Biochemist: Which surface of the target, a camelysin metallo-endopeptidase from Nocardioides, does this nanobody cover?

The target sequence is: MTRPGTHRRPPRRAARSRSGAGVRLATSLALVAGAAAVAGLGTYGSFTSSTSASESLAAGEVKLDLTNQAAQGFNVAATGLVPGDSAQRAVQLTRSAATEAFGSVLLSTTGAGPLVTDAQGLKIAVDQCTVPWTKVNNTMVLSCSGTTTTVLTTRPVVMTGQALAPVTTSLNGTGAAANLRVTLSLPTEAGNNLQGAAATIGFTFDATQRAAQAR

The starting nanobody is: QVQLVESGGGLVQAGGSLRLSCAASGLTIIYYSLGWFRQAPGKEREFVAAISKFLDTDYADSVKGRFTISRDNSKNTQYLQMNSLKPEDTAVYYCAAGRTSNYYGEEDMDYWGQGTQVTVSS

Backbone model:
Amino acid sequence: MTRPGTHRRPPRRAARSRSGAGVRLATSLALVAGAAAVAGLGTYGSFTSSTSASESLAAGEVKLDLTNQAAQGFNVAATGLVPGDSAQRAVQLTRSAATEAFGSVLLSTTGAGPLVTDAQGLKIAVDQCTVPWTKVNNTMVLSCSGTTTTVLTTRPVVMTGQALAPVTTSLNGTGAAANLRVTLSLPTEAGNNLQGAAATIGFTFDATQRAAQAR
Amino acid sequence: QVQLVESGGGLVQAGGSLRLSCAASGLTIIYYSLGWFRQAPGKEREFVAAISKFLDTDYADSVKGRFTISRDNSKNTQYLQMNSLKPEDTAVYYCAAGRTSNYYGEEDMDYWGQGTQVTVSS
Repeated sequence: MTRPGTHRRPPRRAARSRSGAGVRLATSLALVAGAAAVAGLGTYGSFTSSTSASESLAAGEVKLDLTNQAAQGFNVAATGLVPGDSAQRAVQLTRSAATEAFGSVLLSTTGAGPLVTDAQGLKIAVDQCTVPWTKVNNTMVLSCSGTTTTVLTTRPVVMTGQALAPVTTSLNGTGAAANLRVTLSLPTEAGNNLQGAAATIGFTFDATQRAAQAR
Repeated sequence: QVQLVESGGGLVQAGGSLRLSCAASGLTIIYYSLGWFRQAPGKEREFVAAISKFLDTDYADSVKGRFTISRDNSKNTQYLQMNSLKPEDTAVYYCAAGRTSNYYGEEDMDYWGQGTQVTVSS
């Protein structure tokens, strides 16, 4: 066996957690140090797990069936990012044949702490592919063998009610699916105080009724 | 000094299970993509499994559905659960850690363990 590559290691600085103003009512999450906490944050709503031991070995993808009756979503633990890092996750949204076409699909995201509030904190981009995203061999990099459409250009990670027009079009189309690549990134300009900071980023997709034409 | 130390290898009958552990010191695994590779006698080292900082995973086709990689950042340790073992899984297993978020090829790994032997008898 030959030695691994010689890529430079990123700088190390002690992570600083935000001091909480509250007392001790942070009983949510249990902040459970384990990988289980991160795995447990992958789904809620009608999609209960994206990473069961056997089934997740091939996929690693989040799948959500959207309806106009309830928002669907998942959580991502963002930990261990250093300036210049990015990470990608495949998300497939579907609309069943029984569900009426949507008026819009809105994305809301939540998060707290300096990783999300700093101007140089986490950024998000969303792209859509006409077919499911696939990993480049021996990487977590997601590639599209079909046609890519930009859904959201890079922006701060937290948003409320952001319309995803290309996603609505795909879900209302023949295939009734939208194949998304979510990219989270920490800018190269991020301060050392953000290195090693953690946040739980909640993603919520809300599909709404068609406006005004038949209602 | 960075060390990755594998444990949990050994001799097992075909159809059996083993759990490999890889404890890290001198680095904090939350900043790394983690992986397992293996090398059988006379063969090139081959990819087995990887797990990213966001818990996304990938597996070699030969182990999909039988092996599960995981990480416990609080214990600075990664794991490889190996079920339904076959004689062709016999190899020295190496854990590895690389700085990149999305690349886990052999050339992308910065640190390597010394290896633990897994032997699957028929």

Structural biologist: Mainly two stretches: a loop and strand from about Gly80 to Arg89, and a loop from Lys135 to Val141. Numbering is sequential along each chain, with no antibody scheme. All structures and outcomes here are computed, not measured.

Biochemist: What does R99S in CDR3 do?

Structural biologist: Predicted binding is essentially unchanged. Neither arginine nor serine makes a lasting contact with the target here, though the pose shifts. The starting design remains the parent, the best design so far, on which each edit is made.

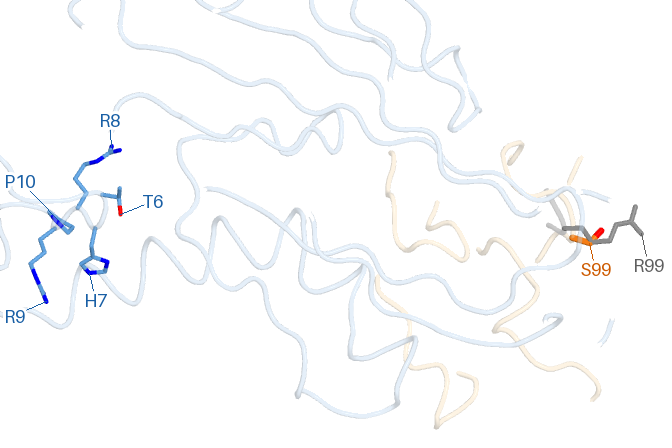
R99S near target Thr6 to Pro10, with the old side chain gray, the new one orange and target residues blue. Each close-up shows one of several predicted models, with close polar atoms joined by dashes; the text follows the consensus of the predictions, so the two can differ.

Biochemist: And Y103D, in the same loop?

Structural biologist: Predicted binding is improved, and this variant becomes the parent. Tyr103 lies against target Thr139 and Val141, whereas aspartate only grazes Asn138 and Thr139. As the pose shifts, binder Tyr104 gains a backbone hydrogen bond with target Asn138 and binder Asp58 meets target Lys135, while binder Tyr31 loses some packing. The benefit may come from this repositioning.

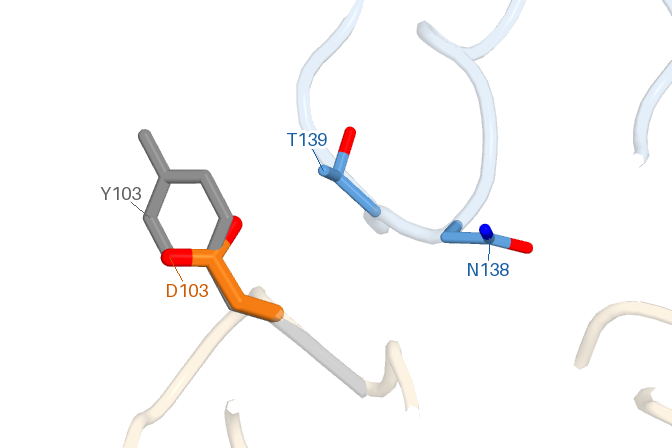
Y103D beside target Asn138 and Thr139, with the old binder laid onto the new pose.

Biochemist: What about its neighbor, N102Y?

Structural biologist: It scores far below the parent. Asn102 links both target stretches, hydrogen bonding to the backbones of Ser86 and Met140 and resting against Met140 and Val141. With tyrosine, no reliable pose emerges; the ring is probably too bulky for that junction.

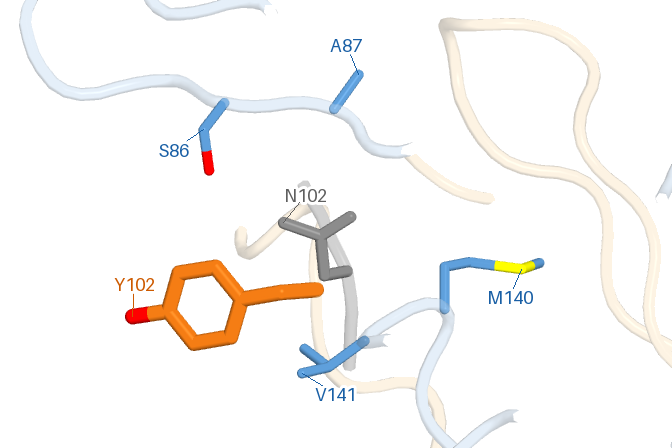
N102Y laid onto the parent's pose, with target Ser86, Ala87, Met140 and Val141.

Biochemist: How does I30E in CDR1 fare?

Structural biologist: The modelled interaction gets stronger, so Glu30 is carried forward. Isoleucine only brushes target Thr79 and Gly80, while glutamate settles against Gly80 in a shifted pose. A flexible polar side chain may suit the accessible backbone there better than a branched hydrocarbon.

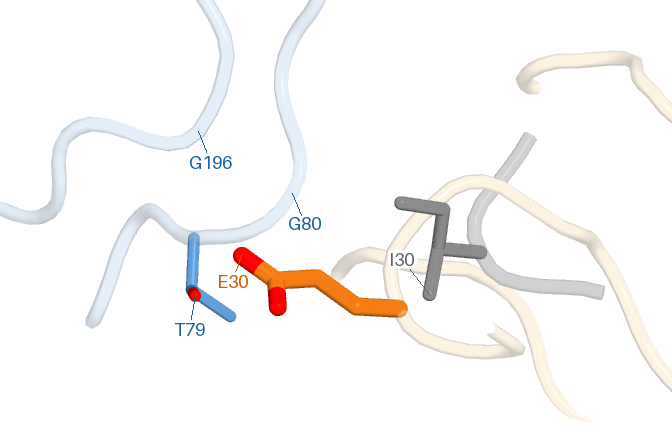
I30E with target Thr79, Gly80 and Gly196.

Biochemist: What happens with D108K in CDR3?

Structural biologist: Predicted binding is sharply reduced. Neither residue holds a contact with the target, yet the nanobody adopts a different pose. The contacts don't explain this result.

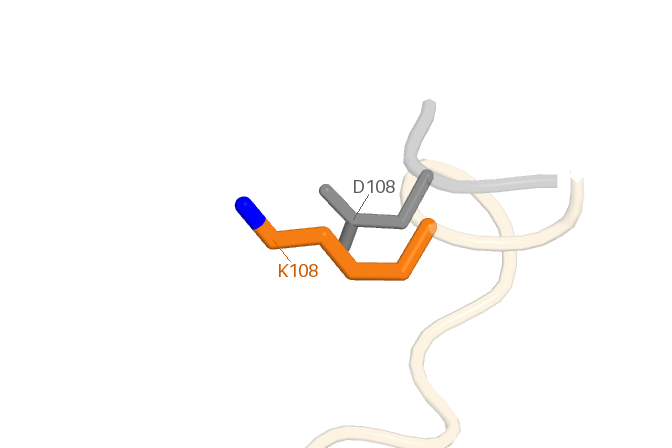
D108K, with no target residue close enough to draw.

Biochemist: And T57L in CDR2?

Structural biologist: That edit is computed to be highly unfavorable. Thr57 hydrogen bonds through its backbone to target Lys135, and the leucine variant cannot be placed with confidence. Leucine has the same backbone groups, so threonine may matter indirectly, by shaping the loop.

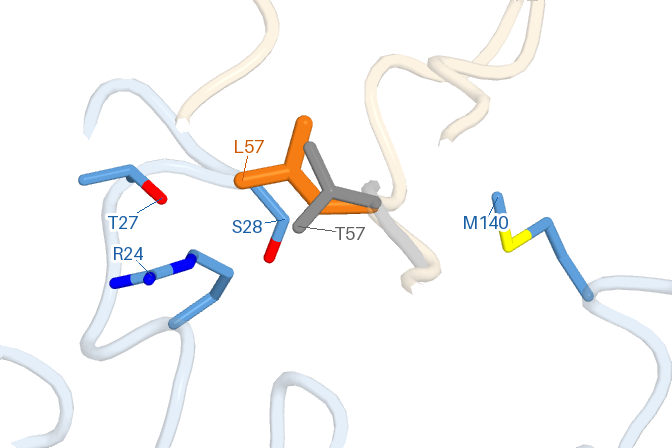
T57L laid onto the parent's pose, with target Arg24, Thr27, Ser28 and Met140.

Biochemist: What does S33L in CDR1 give?

Structural biologist: It scores above the parent and replaces it. Serine has no stable target contact, while leucine just reaches target Met140. The pose adjusts: binder Asp103 gains a hydrogen bond to target Thr139, and binder Asn102 loses its packing against Met140. Leucine's nonpolar surface suits methionine, but with so light a touch, the adjustment may matter as much.

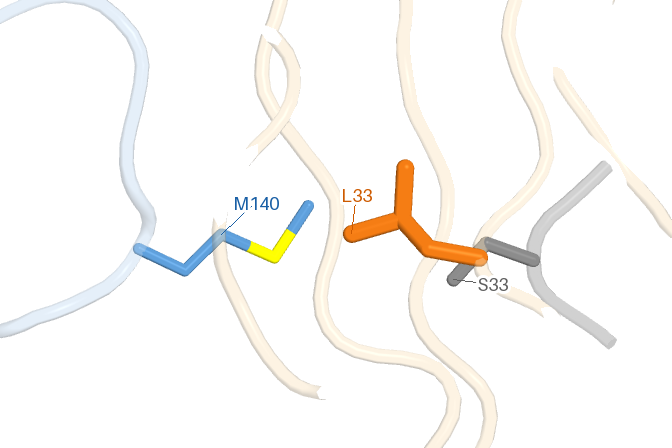
S33L beside target Met140.

Biochemist: How about Y104E in CDR3?

Structural biologist: The modelled interaction gets much weaker. Tyr104 lies across target Asn138, Thr139 and Met140, with a backbone hydrogen bond to Asn138. Glutamate yields no dependable pose, suggesting that a charged chain cannot replace the ring's broad packing surface.

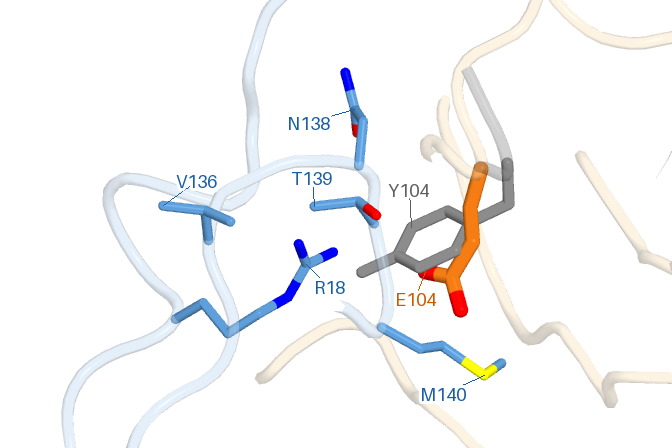
Y104E laid onto the parent's pose, with target Arg18, Val136, Asn138, Thr139 and Met140.

Biochemist: And D103Y, which brings back the original residue?

Structural biologist: Predicted binding is reduced, so Asp103 stays. Tyrosine rests against target Thr139 but loses aspartate's hydrogen bond to it. Both directions of the swap thus favor aspartate, perhaps because a small polar residue fits this loop better.

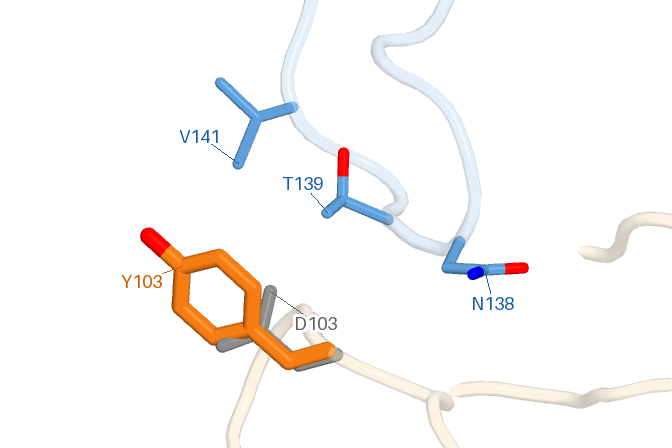
D103Y with target Asn138, Thr139 and Val141.

Biochemist: What comes of S101R, also in CDR3?

Structural biologist: This variant scores far below the parent. Ser101 hydrogen bonds to target Asp85. Arginine, despite its opposite charge to Asp85, instead bonds to the backbone of target Gly84 and leans on Ser86. Binder Asn102 and Asp103 lose their hydrogen bonds to target Ser86 and Thr139, so the long side chain seems to displace its neighbors.

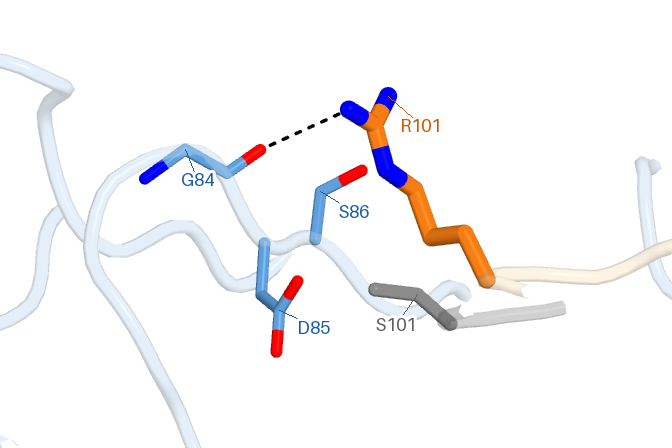
S101R with target Gly84, Asp85 and Ser86.

Biochemist: And S52T in CDR2?

Structural biologist: The modelled interaction gets weaker. Both residues sit against target Met140, but with threonine, binder Asp56 loses its contact with that methionine while binder Asp58 and Asn102 move against it. Binder Asp103 also loses its hydrogen bond. The added methyl group may crowd the site.

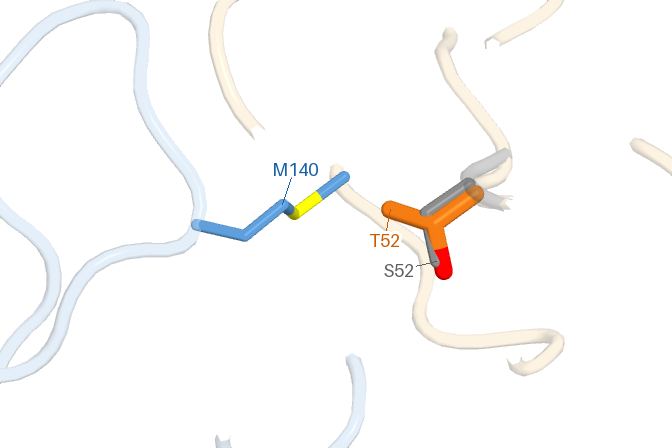
S52T beside target Met140, with the old binder laid onto the new pose.

Biochemist: What does K53H do next door?

Structural biologist: Predicted binding is greatly reduced. Lys53 forms a salt bridge with target Asp85 and a hydrogen bond to the Gly80 backbone. Histidine makes neither, simply resting against Gly80 and Leu81. It probably lacks both the reach and the reliable positive charge.

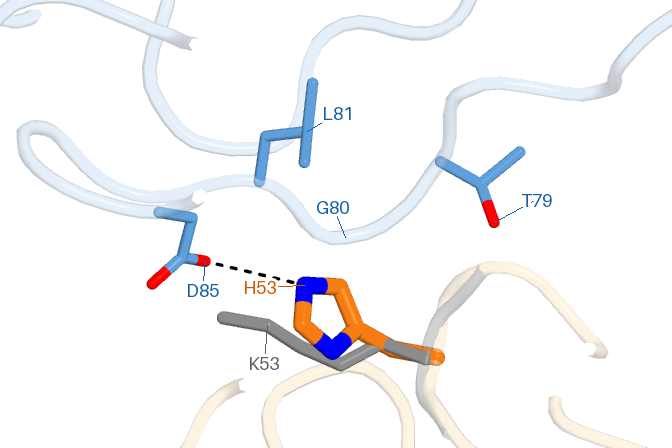
K53H with target Thr79, Gly80, Leu81 and Asp85.

Biochemist: How does D56S, in the same loop, turn out?

Structural biologist: It is computed to be strongly unfavorable. Asp56 forms a salt bridge with target Lys135 and lies against Met140; serine only skims Gln88, Arg89 and Met140. Binder Lys53, Thr57 and Asp103 also lose hydrogen bonds, suggesting that the charge pair helps position the wider interface.

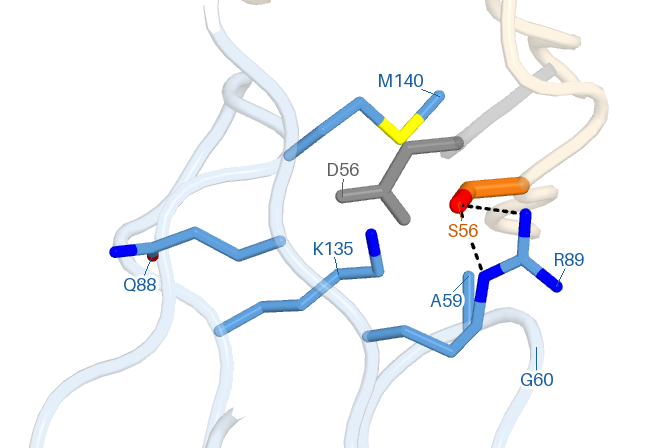
D56S with target Ala59, Gly60, Gln88, Arg89, Lys135 and Met140.

Biochemist: What about S52F?

Structural biologist: The variant scores far below the parent. Phenylalanine still meets target Met140, but the pose moves, and binder Lys53 and Asp103 lose their hydrogen bonds to target Gly80 and Thr139. Together with threonine, this suggests a penalty that grows with side-chain size.

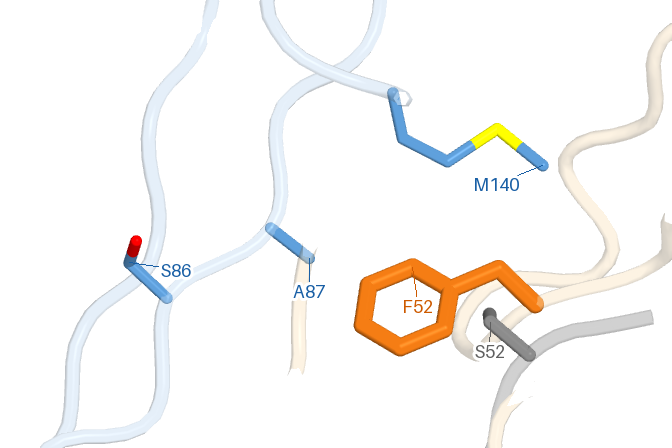
S52F with target Ser86, Ala87 and Met140.

Biochemist: And D56N?

Structural biologist: The modelled interaction becomes far weaker. Asparagine gives up the salt bridge to target Lys135, instead touching Ala26 and Thr27 and bonding to the Gln88 backbone. Binder Asp58 takes over the bridge, but binder Phe54 and Asp103 lose hydrogen bonds. Since asparagine is nearly aspartate's shape, the charge at this particular position likely matters.

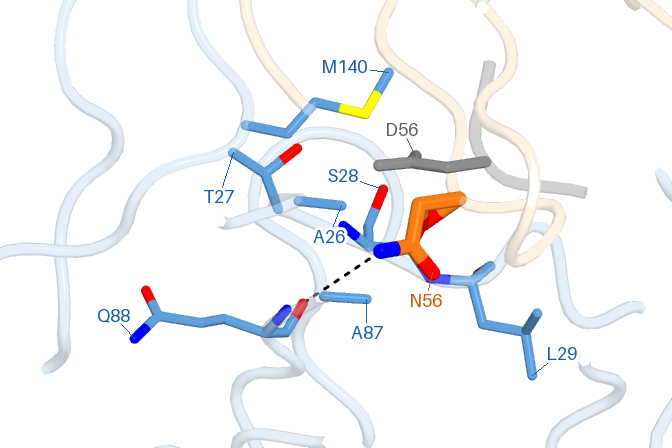
D56N with target Ala26 to Leu29, Ala87, Gln88 and Met140.

Biochemist: Which design is best overall?

Structural biologist: The one carrying I30E+S33L+Y103D. It scores far above the start and has a confidently predicted interface, in which binder Glu30 hydrogen bonds to target Thr79 and the Gly80 backbone.

Its sequence is: QVQLVESGGGLVQAGGSLRLSCAASGLTIEYYLLGWFRQAPGKEREFVAAISKFLDTDYADSVKGRFTISRDNSKNTQYLQMNSLKPEDTAVYYCAAGRTSNDYGEEDMDYWGQGTQVTVSS

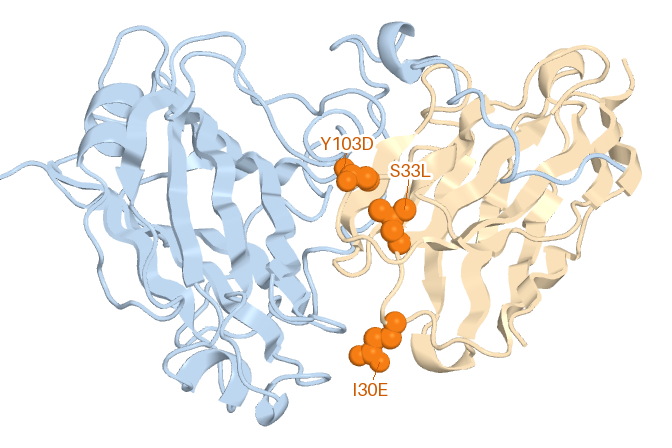
The final complex, with the target pale blue, the binder pale orange and side chains that differ from the start as orange spheres.

Biochemist: So what does this target want from a binder?

Structural biologist: The predictions favor two charged anchors in CDR2: lysine at 53 for target Asp85, and aspartate at 56 for target Lys135. In CDR3 they favor compact polar residues, Ser101, Asn102 and Asp103, bonding to target Asp85, Ser86 and Thr139, followed by Tyr104's ring across the target's Asn138 to Met140. In CDR1, glutamate suits position 30 and leucine suits 33. Binder Tyr31 and Phe54 add packing, though no variant tests them.

They disfavor extra bulk at binder positions 52, 101 and 102, neutralizing either anchor, and trading the ring at 104 for glutamate. Binder Thr57 and Asp108 also look worth keeping, although their side chains have no evident contact to preserve.